The starting design is a 76-residue helical minibinder that rests two helices and a loop against a mostly helical face of the ribonuclease VapC from Actinomycetota. All structures and binding effects described here are computed predictions, not laboratory findings.

Target sequence: MSAQLVVVDSSVAVKWFVHEGENHVPAALDLLQGHLDGVVTLAAPEHLRLEVLNALRYRKLDDVHLLEAADRLDLVQLQWFAVDGALARSAVALSGKYPLTIYDAVFTALAKRLDCDLVTDDRQFAESGACQVRALG

Starting design: MSDEELVEEFFEHIKDVVAKHFSNMDDSLAKKLLRGSIELQGPEKMKEKLEAFKKMNEEEQKKFIRQLKKEYLLNS

Here is the predicted structure of the unmutated complex.
């Protein structure tokens, strides 16, 4: 029996690393625990890695702590998906239809490819209509 | 006596279980988990855990590694 699959974005994943000033941290940690326990499978496009690190840089983490965060993110063992040509073209189409950057539209495109929810704390996704969205919290 | 010597010894005992049951955790990442766990829990506690690990069957060893990862990721 396979665990339920969902896509997560950086608004969720950042909460695993920083709690100060963040909403819905208990929900994000519950999701991470479910993944680590095999109850749910968390998926993401590979550029999520850079989005998380960039967000942590803006929170003023130094290089040593950013490298540690990168290692911790690898240890989570998300189901990673390359941003291949098909996913990129889907993201362009969604970005043209909705007020999303191409970077953001990749998350919606992946959720559609996998026929699963996108879990997010970023409200711009909730109204896209391009995929099923589940609000964190 | 060093923490890195402990990482290497621990790794030698866990590597086959990790390779078999933790498909996206290569040797480098497994050692990073062990280093992080030593920093979180201290070398004396981790030496005790290594001795306990050596006495475990394969299912217990798999659960041990899963628990070690959870402790590091959820509490650090």
């Amino acid at each position: 029996m396979s665990a339920q699959l969902v896509v997560v974005d950086s608004s969720v994943a950042v909460k695993w690393f920083v709690h100060e000033g963040e909403n819905h941290v208990p929900a994000a940690l519950d999701l991470l625990q479910g993944h680590l326990d095999g109850v749910v499978t968390l998926a993401a496009p590979e550029h999520l890695r850079l989005e998380v690190l960039n967000a942590l840089r803006y929170r003023k983490l130094d290089d040593v702590h950013l490298l540690e965060a990168a290692d911790r993110l690898d240890l989570v063992q998300l189901q990673w998906f390359a941003v291949d040509g098909a996913l990129a073209r889907s993201a362009v189409a969604l970005s043209g239809k909705y007020p999303l950057t191409i970077y953001d539209a990749v998350f919606t495109a992946l959720a559609k490819r996998l026929d699963c929810d996108l879990v997010t704390d970023d409200r711009q996704f909730a109204e896209s209509g391009a995929c099923q969205v589940r609000a964190l919290g | 006596m060093s923490d890195e010597e402990l990482v290497e010894e621990f790794f030698e005992h866990i590597k086959d279980v990790v390779a078999k049951h933790f498909s996206n955790m290569d040797d480098s990442l497994a050692k990073k988990l062990l280093r992080g766990s030593i920093e979180l829990q201290g070398p004396e506690k981790m030496k005790e855990k290594l001795e306990a690990f050596k006495k475990m069957n394969e299912e217990e060893q798999k659960k041990f590694i899963r628990q070690l990862k959870k402790e590091y990721l959820l509490n650090s």

The binder's Met25 in the loop, Leu29 and Leu33 in helix 2, and Lys69, Tyr72 and Leu73 in helix 4 gather around target Leu75. Helix 4 also covers target Leu36, while binder Lys32 and Lys70 form salt bridges with target Asp71 and Asp37, respectively. Each mutant is made from the best design so far, the incumbent, and compared with it.

What happens with proline in place of Leu29 and arginine in place of Lys69? The mutant ranks better and becomes the incumbent. Pro29 adds target Asp71 to its neighbours, Arg69 keeps the hydrogen bond to the backbone of target Leu75, and the binder's loop gains a backbone hydrogen bond to target Gln77. Neither mutation can be credited alone.

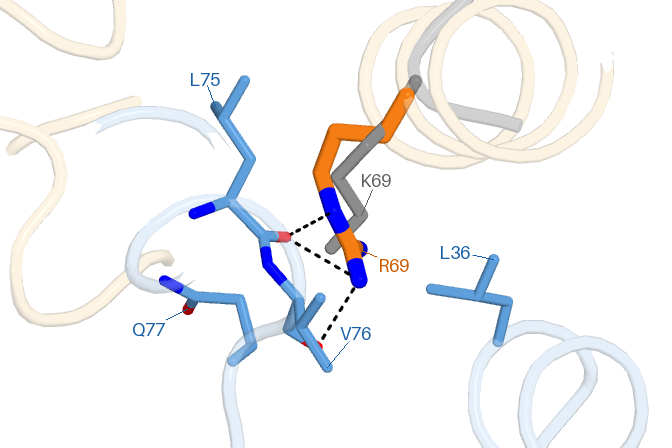
Arginine (orange) replaces Lys69 (gray) beside target Leu75 and Gln77 (blue). Only one of the repeated predictions is pictured each time, with dashes for its possible hydrogen bonds; only those that persist from model to model count as bonds in the text.

How do aspartate in place of Asn24, leucine in place of Lys70 and valine in place of Tyr72 fare? They rank far worse, with no reliable binding pose. Losing the charge that pairs with target Asp37 and the ring that covers target Leu75 may undermine helix 4's hold.

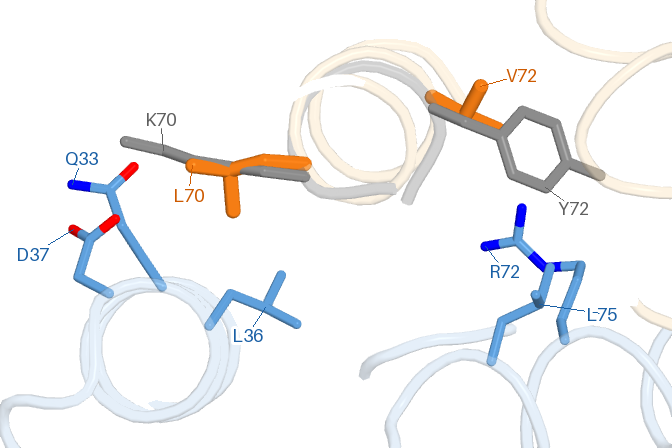
Leu70 and Val72, overlaid on the earlier pose, near target Asp37 and Leu75.

What about lysine in place of Ser23 and leucine in place of both Pro29 and Arg69? This mutant scores above the incumbent and succeeds it. Lys23 keeps the backbone bond to target Gln77, and both leucines lie against target Leu75, plausibly a good hydrophobic match. Elsewhere, binder Lys32 regains a salt bridge to target Asp71, while binder Arg66 and Tyr72 gain hydrogen bonds to the target's His35 backbone and Glu68, respectively.

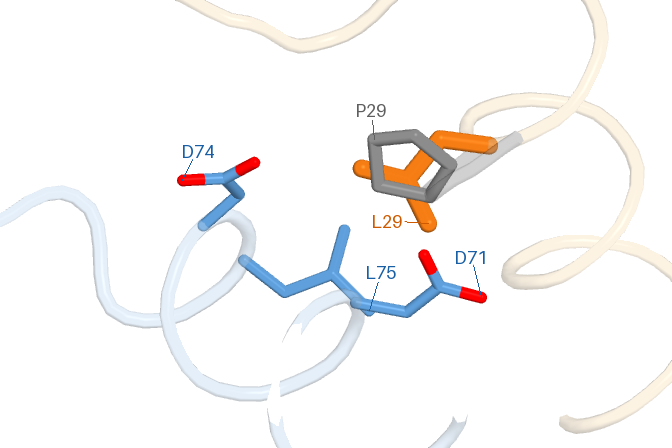
Leucine replaces Pro29 beside target Asp71, Asp74 and Leu75.

Where does a mutant land with lysine in place of Arg66 and aspartate in place of Ser76? It ranks lower. The shorter Lys66 misses the backbone of target His35, and at the binder's tip Asp76 loses serine's hydrogen bonds to target Arg72, scarcely reaching it despite the opposite charge.

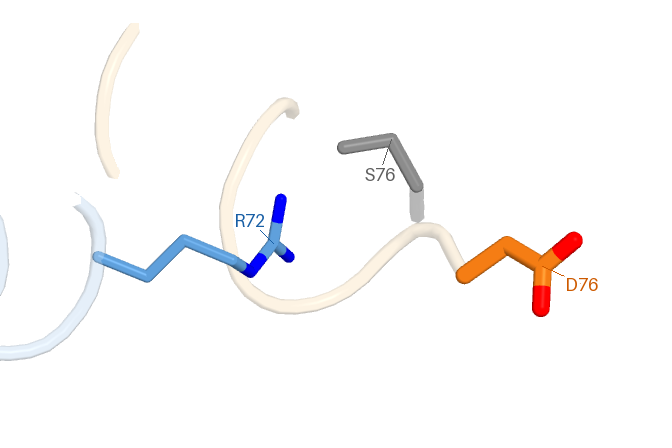
Aspartate replaces Ser76 near target Arg72.

What follows from glutamine in place of Asn24, serine in place of Leu29 and histidine in place of Arg66? A much weaker binder is expected. Gln24 and His66 find new hydrogen bonds, but binder Phe22 and Lys23 let go of target Gln77. Serine also offers target Leu75 less nonpolar surface, which may contribute.

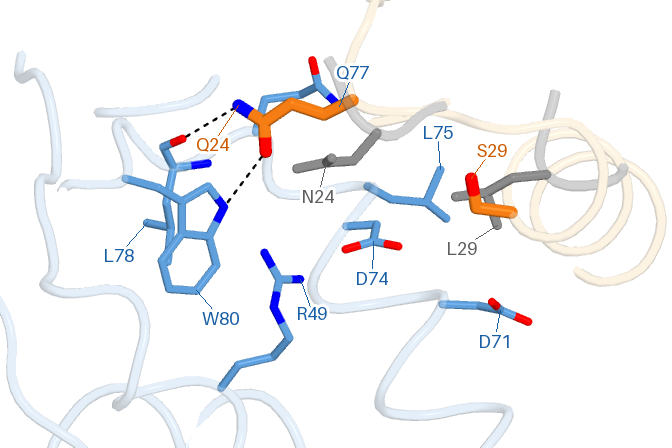
Binder Gln24 and Ser29 with target Leu75, Gln77 and Trp80.

How does the design respond to lysine in place of Gln67 and phenylalanine in place of Leu73? It scores far below the incumbent. Position 67 makes no lasting contact either way, so suspicion falls on Phe73, whose larger ring reaches target Trp16 and Phe17 but gives up target Leu36 and Leu75.

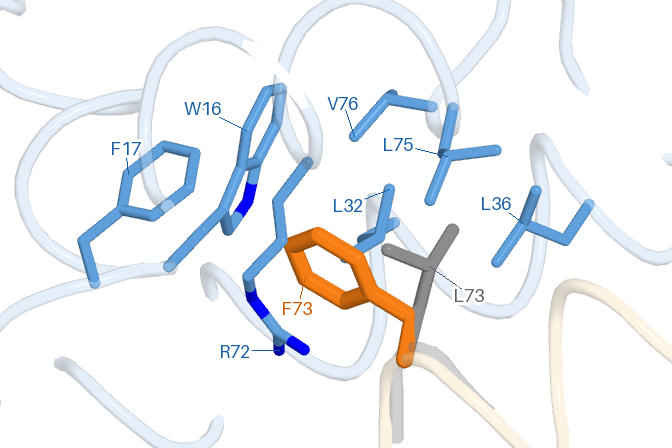
Phenylalanine replaces Leu73 among target Trp16, Phe17, Leu36 and Leu75.

What is the effect of glutamate in place of Lys32 and lysine in place of Arg66? The pair is predicted to diminish binding sharply. Glu32 exchanges salt bridges with target Glu68 and Asp71 for likely repulsion from Asp71, and Lys66 again loses target His35.

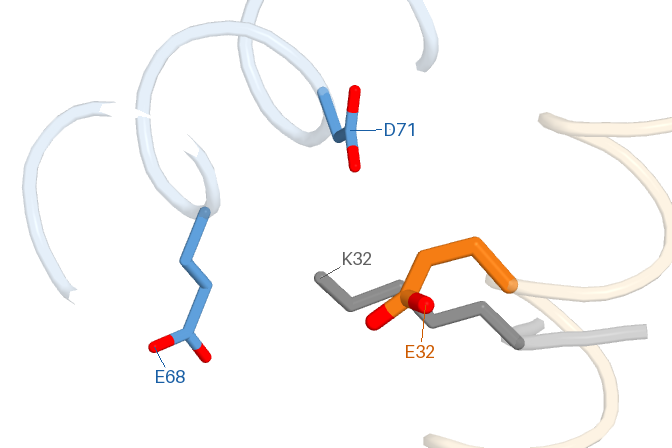
Glutamate replaces Lys32 near target Glu68 and Asp71.

And leucine in place of Phe22, alanine in place of Arg66 and arginine in place of Lys70? This mutant ranks far lower. Leu22 and Arg70 keep their predecessors' partners, so the clearest change is Ala66's inability to bond to target His35, though that need not explain the whole drop.

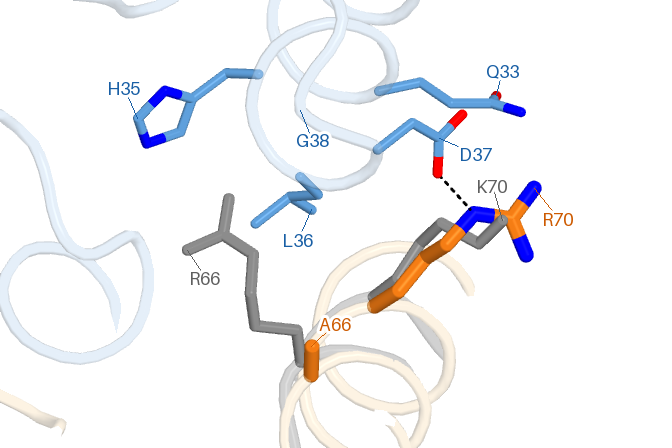
Binder Arg70 and Ala66 with target His35, Leu36 and Asp37.

What comes of phenylalanine in place of Leu29 and arginine in place of Tyr72? The result ranks far worse and cannot be placed confidently on the target. Both original residues touch target Leu75, where added bulk and charge may be hard to accommodate.

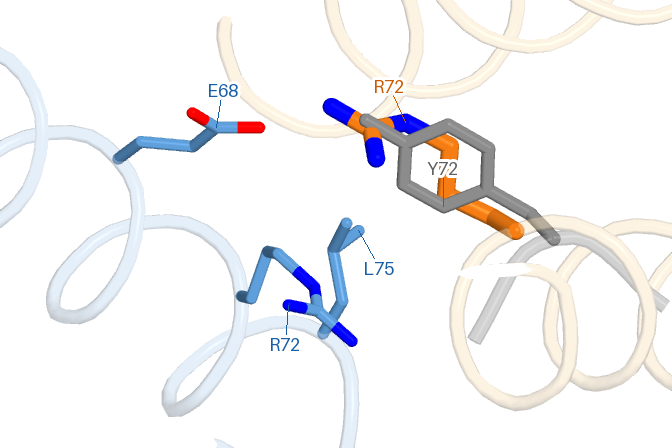
Arginine replaces binder Tyr72 near target Glu68, Arg72 and Leu75.

How do tyrosine in place of Lys23 and methionine in place of Lys32 compare? They score below the incumbent. Tyr23 adds a hydrogen bond to target Glu46 and contact with target Trp80, but neutral Met32 cannot form salt bridges, a loss that may outweigh those gains.

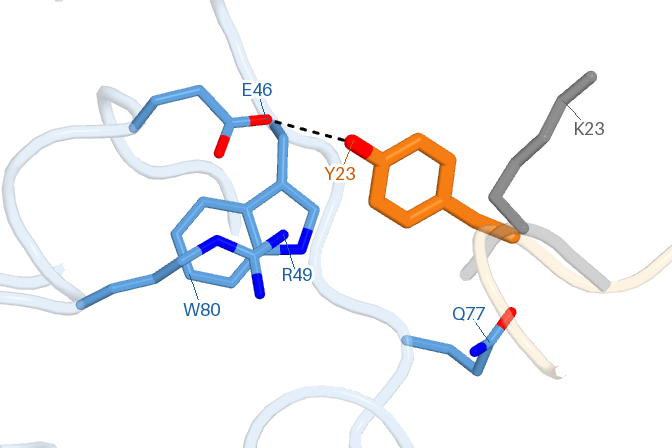
Tyrosine replaces Lys23 near target Glu46, Gln77 and Trp80.

What if the binder has tryptophan in place of Lys32 and glutamine in place of Arg66? It is expected to be a far weaker binder. Trp32 lies against target Asp71, Arg72 and Leu75, but this packing apparently cannot make up for the lost salt bridges and position 66's lost bond to target His35.

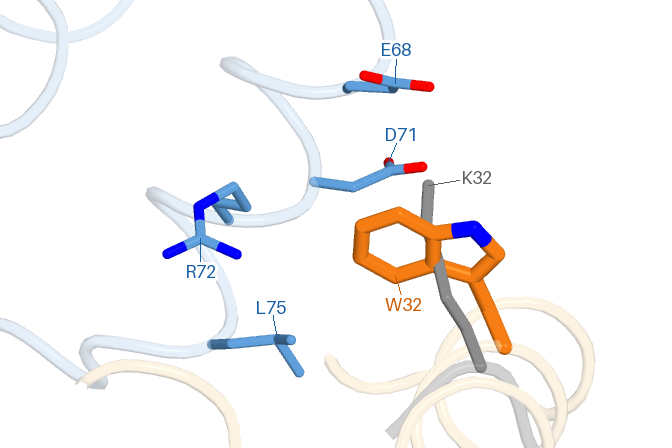
Tryptophan replaces Lys32 beside target Asp71, Arg72 and Leu75.

Where do methionine in place of Leu29 and histidine in place of Lys32 leave the design? It ranks much lower. Met29 touches target Asp74 instead of Asp71 and Leu75, while His32, probably uncharged, meets target Asp71 without a salt bridge.

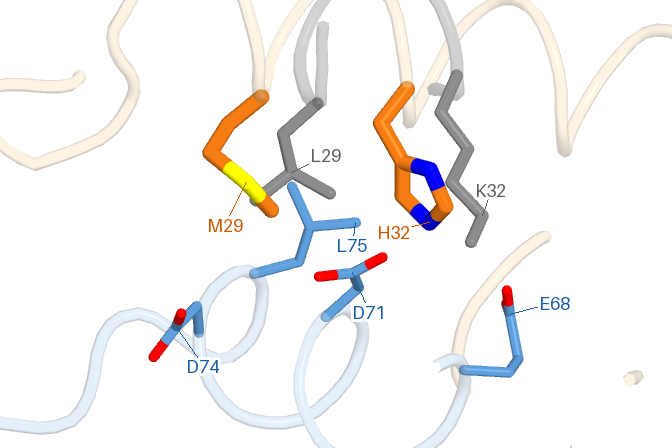
Binder Met29 and His32 with target Asp71, Asp74 and Leu75.

What do aspartate in place of Leu73 and glutamine in place of Ser76 do? They are predicted to diminish binding greatly, and no dependable pose emerges. Leu73 normally nestles among target Leu36, Leu75 and Val76, where burying a carboxylate is likely to be costly.

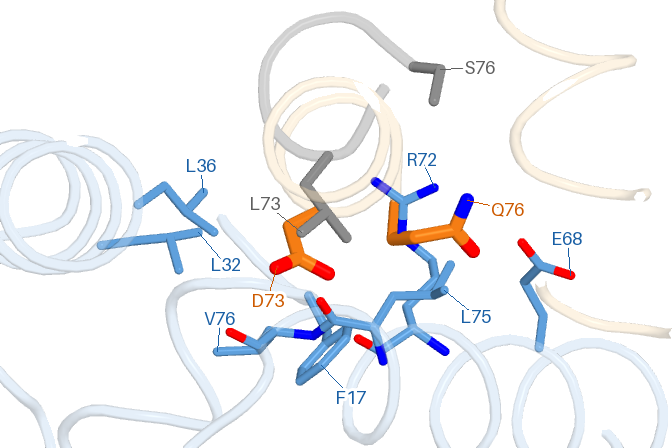
Asp73 and Gln76, overlaid on the earlier pose, near target Leu36, Arg72 and Val76.

How about methionine in place of Leu29, arginine in place of Lys32 and phenylalanine in place of Tyr72? The mutant scores far below the incumbent. Although the mutations are conservative, both links to target Glu68 vanish: Arg32 pairs only with target Asp71, and Phe72 lacks the hydroxyl that makes the hydrogen bond. The binder's loop also releases target Gln77.

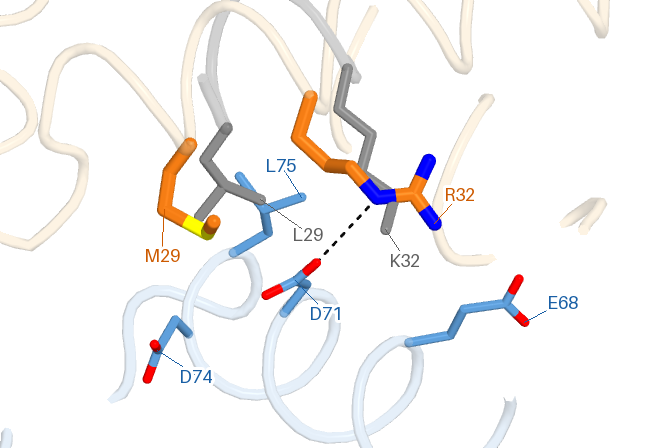
Binder Met29 and Arg32 with target Glu68, Asp71 and Leu75.

What results from serine in place of His21 and glutamate in place of Leu69? The design ranks worse. His21, in helix 1, only grazes the target to begin with. Glu69 gains a hydrogen bond to target Gln77 but sets a charge against target Leu75, perhaps a poorer match than leucine, and binder Arg66 swings away from target His35.

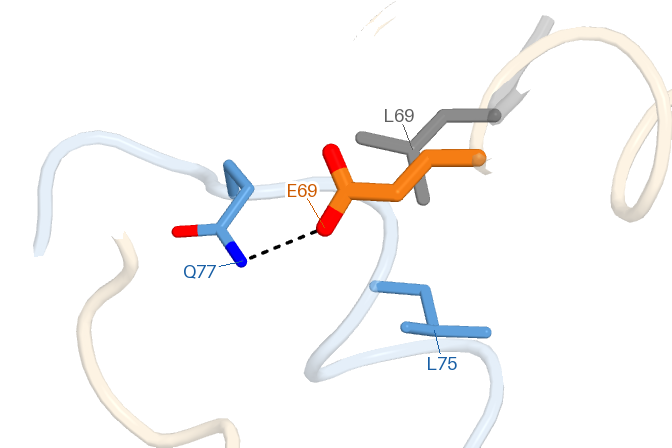
Glutamate replaces Leu69 beside target Leu75 and Gln77.

How does a mutant fare with tyrosine in place of Leu69 and asparagine in place of Lys70? It ranks far lower, and its pose is uncertain. Tyrosine may crowd target Leu75, while asparagine has no charge to offer target Asp37.

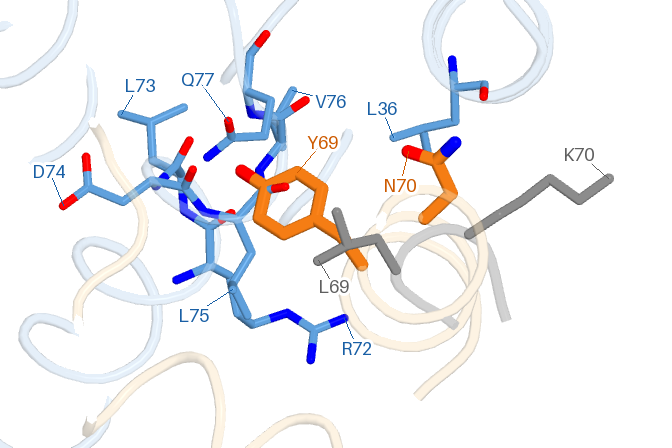
Tyr69 and Asn70, overlaid on the earlier pose, near target Leu36 and Leu75.

What happens with lysine in place of Asn24 and tyrosine in place of Leu29? The prediction is a much weaker binder. Tyr29 hydrogen-bonds to target Asp74 and Lys24 touches target Gln77, but binder Phe22 and Lys23 lose that glutamine and binder Arg66 loses target His35. The new contacts seem to come at the expense of established ones.

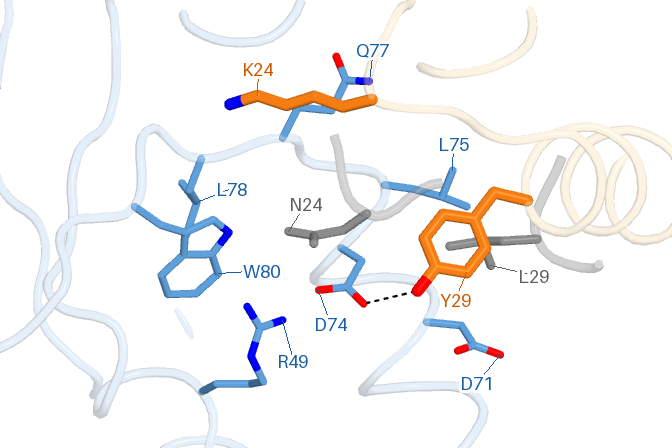
Binder Tyr29 and Lys24 with target Asp74, Leu75 and Gln77.

What about lysine in place of Phe22, glutamate in place of Met25 and arginine in place of Tyr72? The mutant ranks far worse, with no trustworthy placement. Charged side chains replace largely nonpolar ones that lie against target Gln77 and Leu75, probably disrupting the packing there.

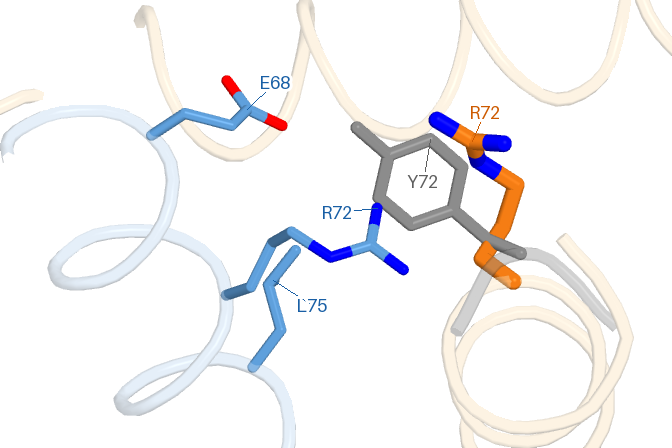
Arginine in place of Tyr72, overlaid on the earlier pose, near target Glu68, Arg72 and Leu75.

The best design overall is the third mutant, which ranks far better than the start and has a confidently predicted interface. With Leu29 restored, it differs from the start only by lysine in place of Ser23 and leucine in place of Lys69.

Final design: MSDEELVEEFFEHIKDVVAKHFKNMDDSLAKKLLRGSIELQGPEKMKEKLEAFKKMNEEEQKKFIRQLLKEYLLNS

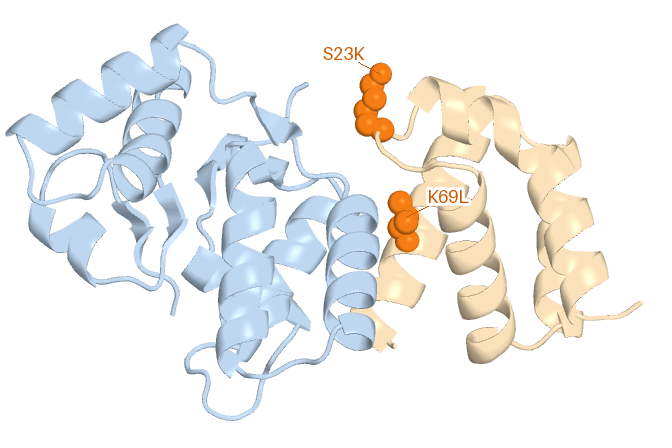
The final complex, with the target pale blue, the binder pale orange, and its changed side chains, Lys23 and Leu69, as orange spheres.

The predictions favor a hydrophobic centre, with binder Met25, Leu29, Leu69, Tyr72 and Leu73 around target Leu75, and Leu73 also reaching target Leu36 and Val76. At the edges they favor lysines at binder positions 32 and 70 facing the target's acidic residues, arginine at 66 for the backbone of target His35, and hydroxyls at 72 and 76 for target Glu68 and Arg72. The loop's backbone is best kept against target Gln77.

Because every mutant combines mutations, these preferences for single positions are inferences. They argue against charges or added bulk in the hydrophobic centre, against removing the edge lysines' charge or shortening Arg66, and against trading established contacts for new ones.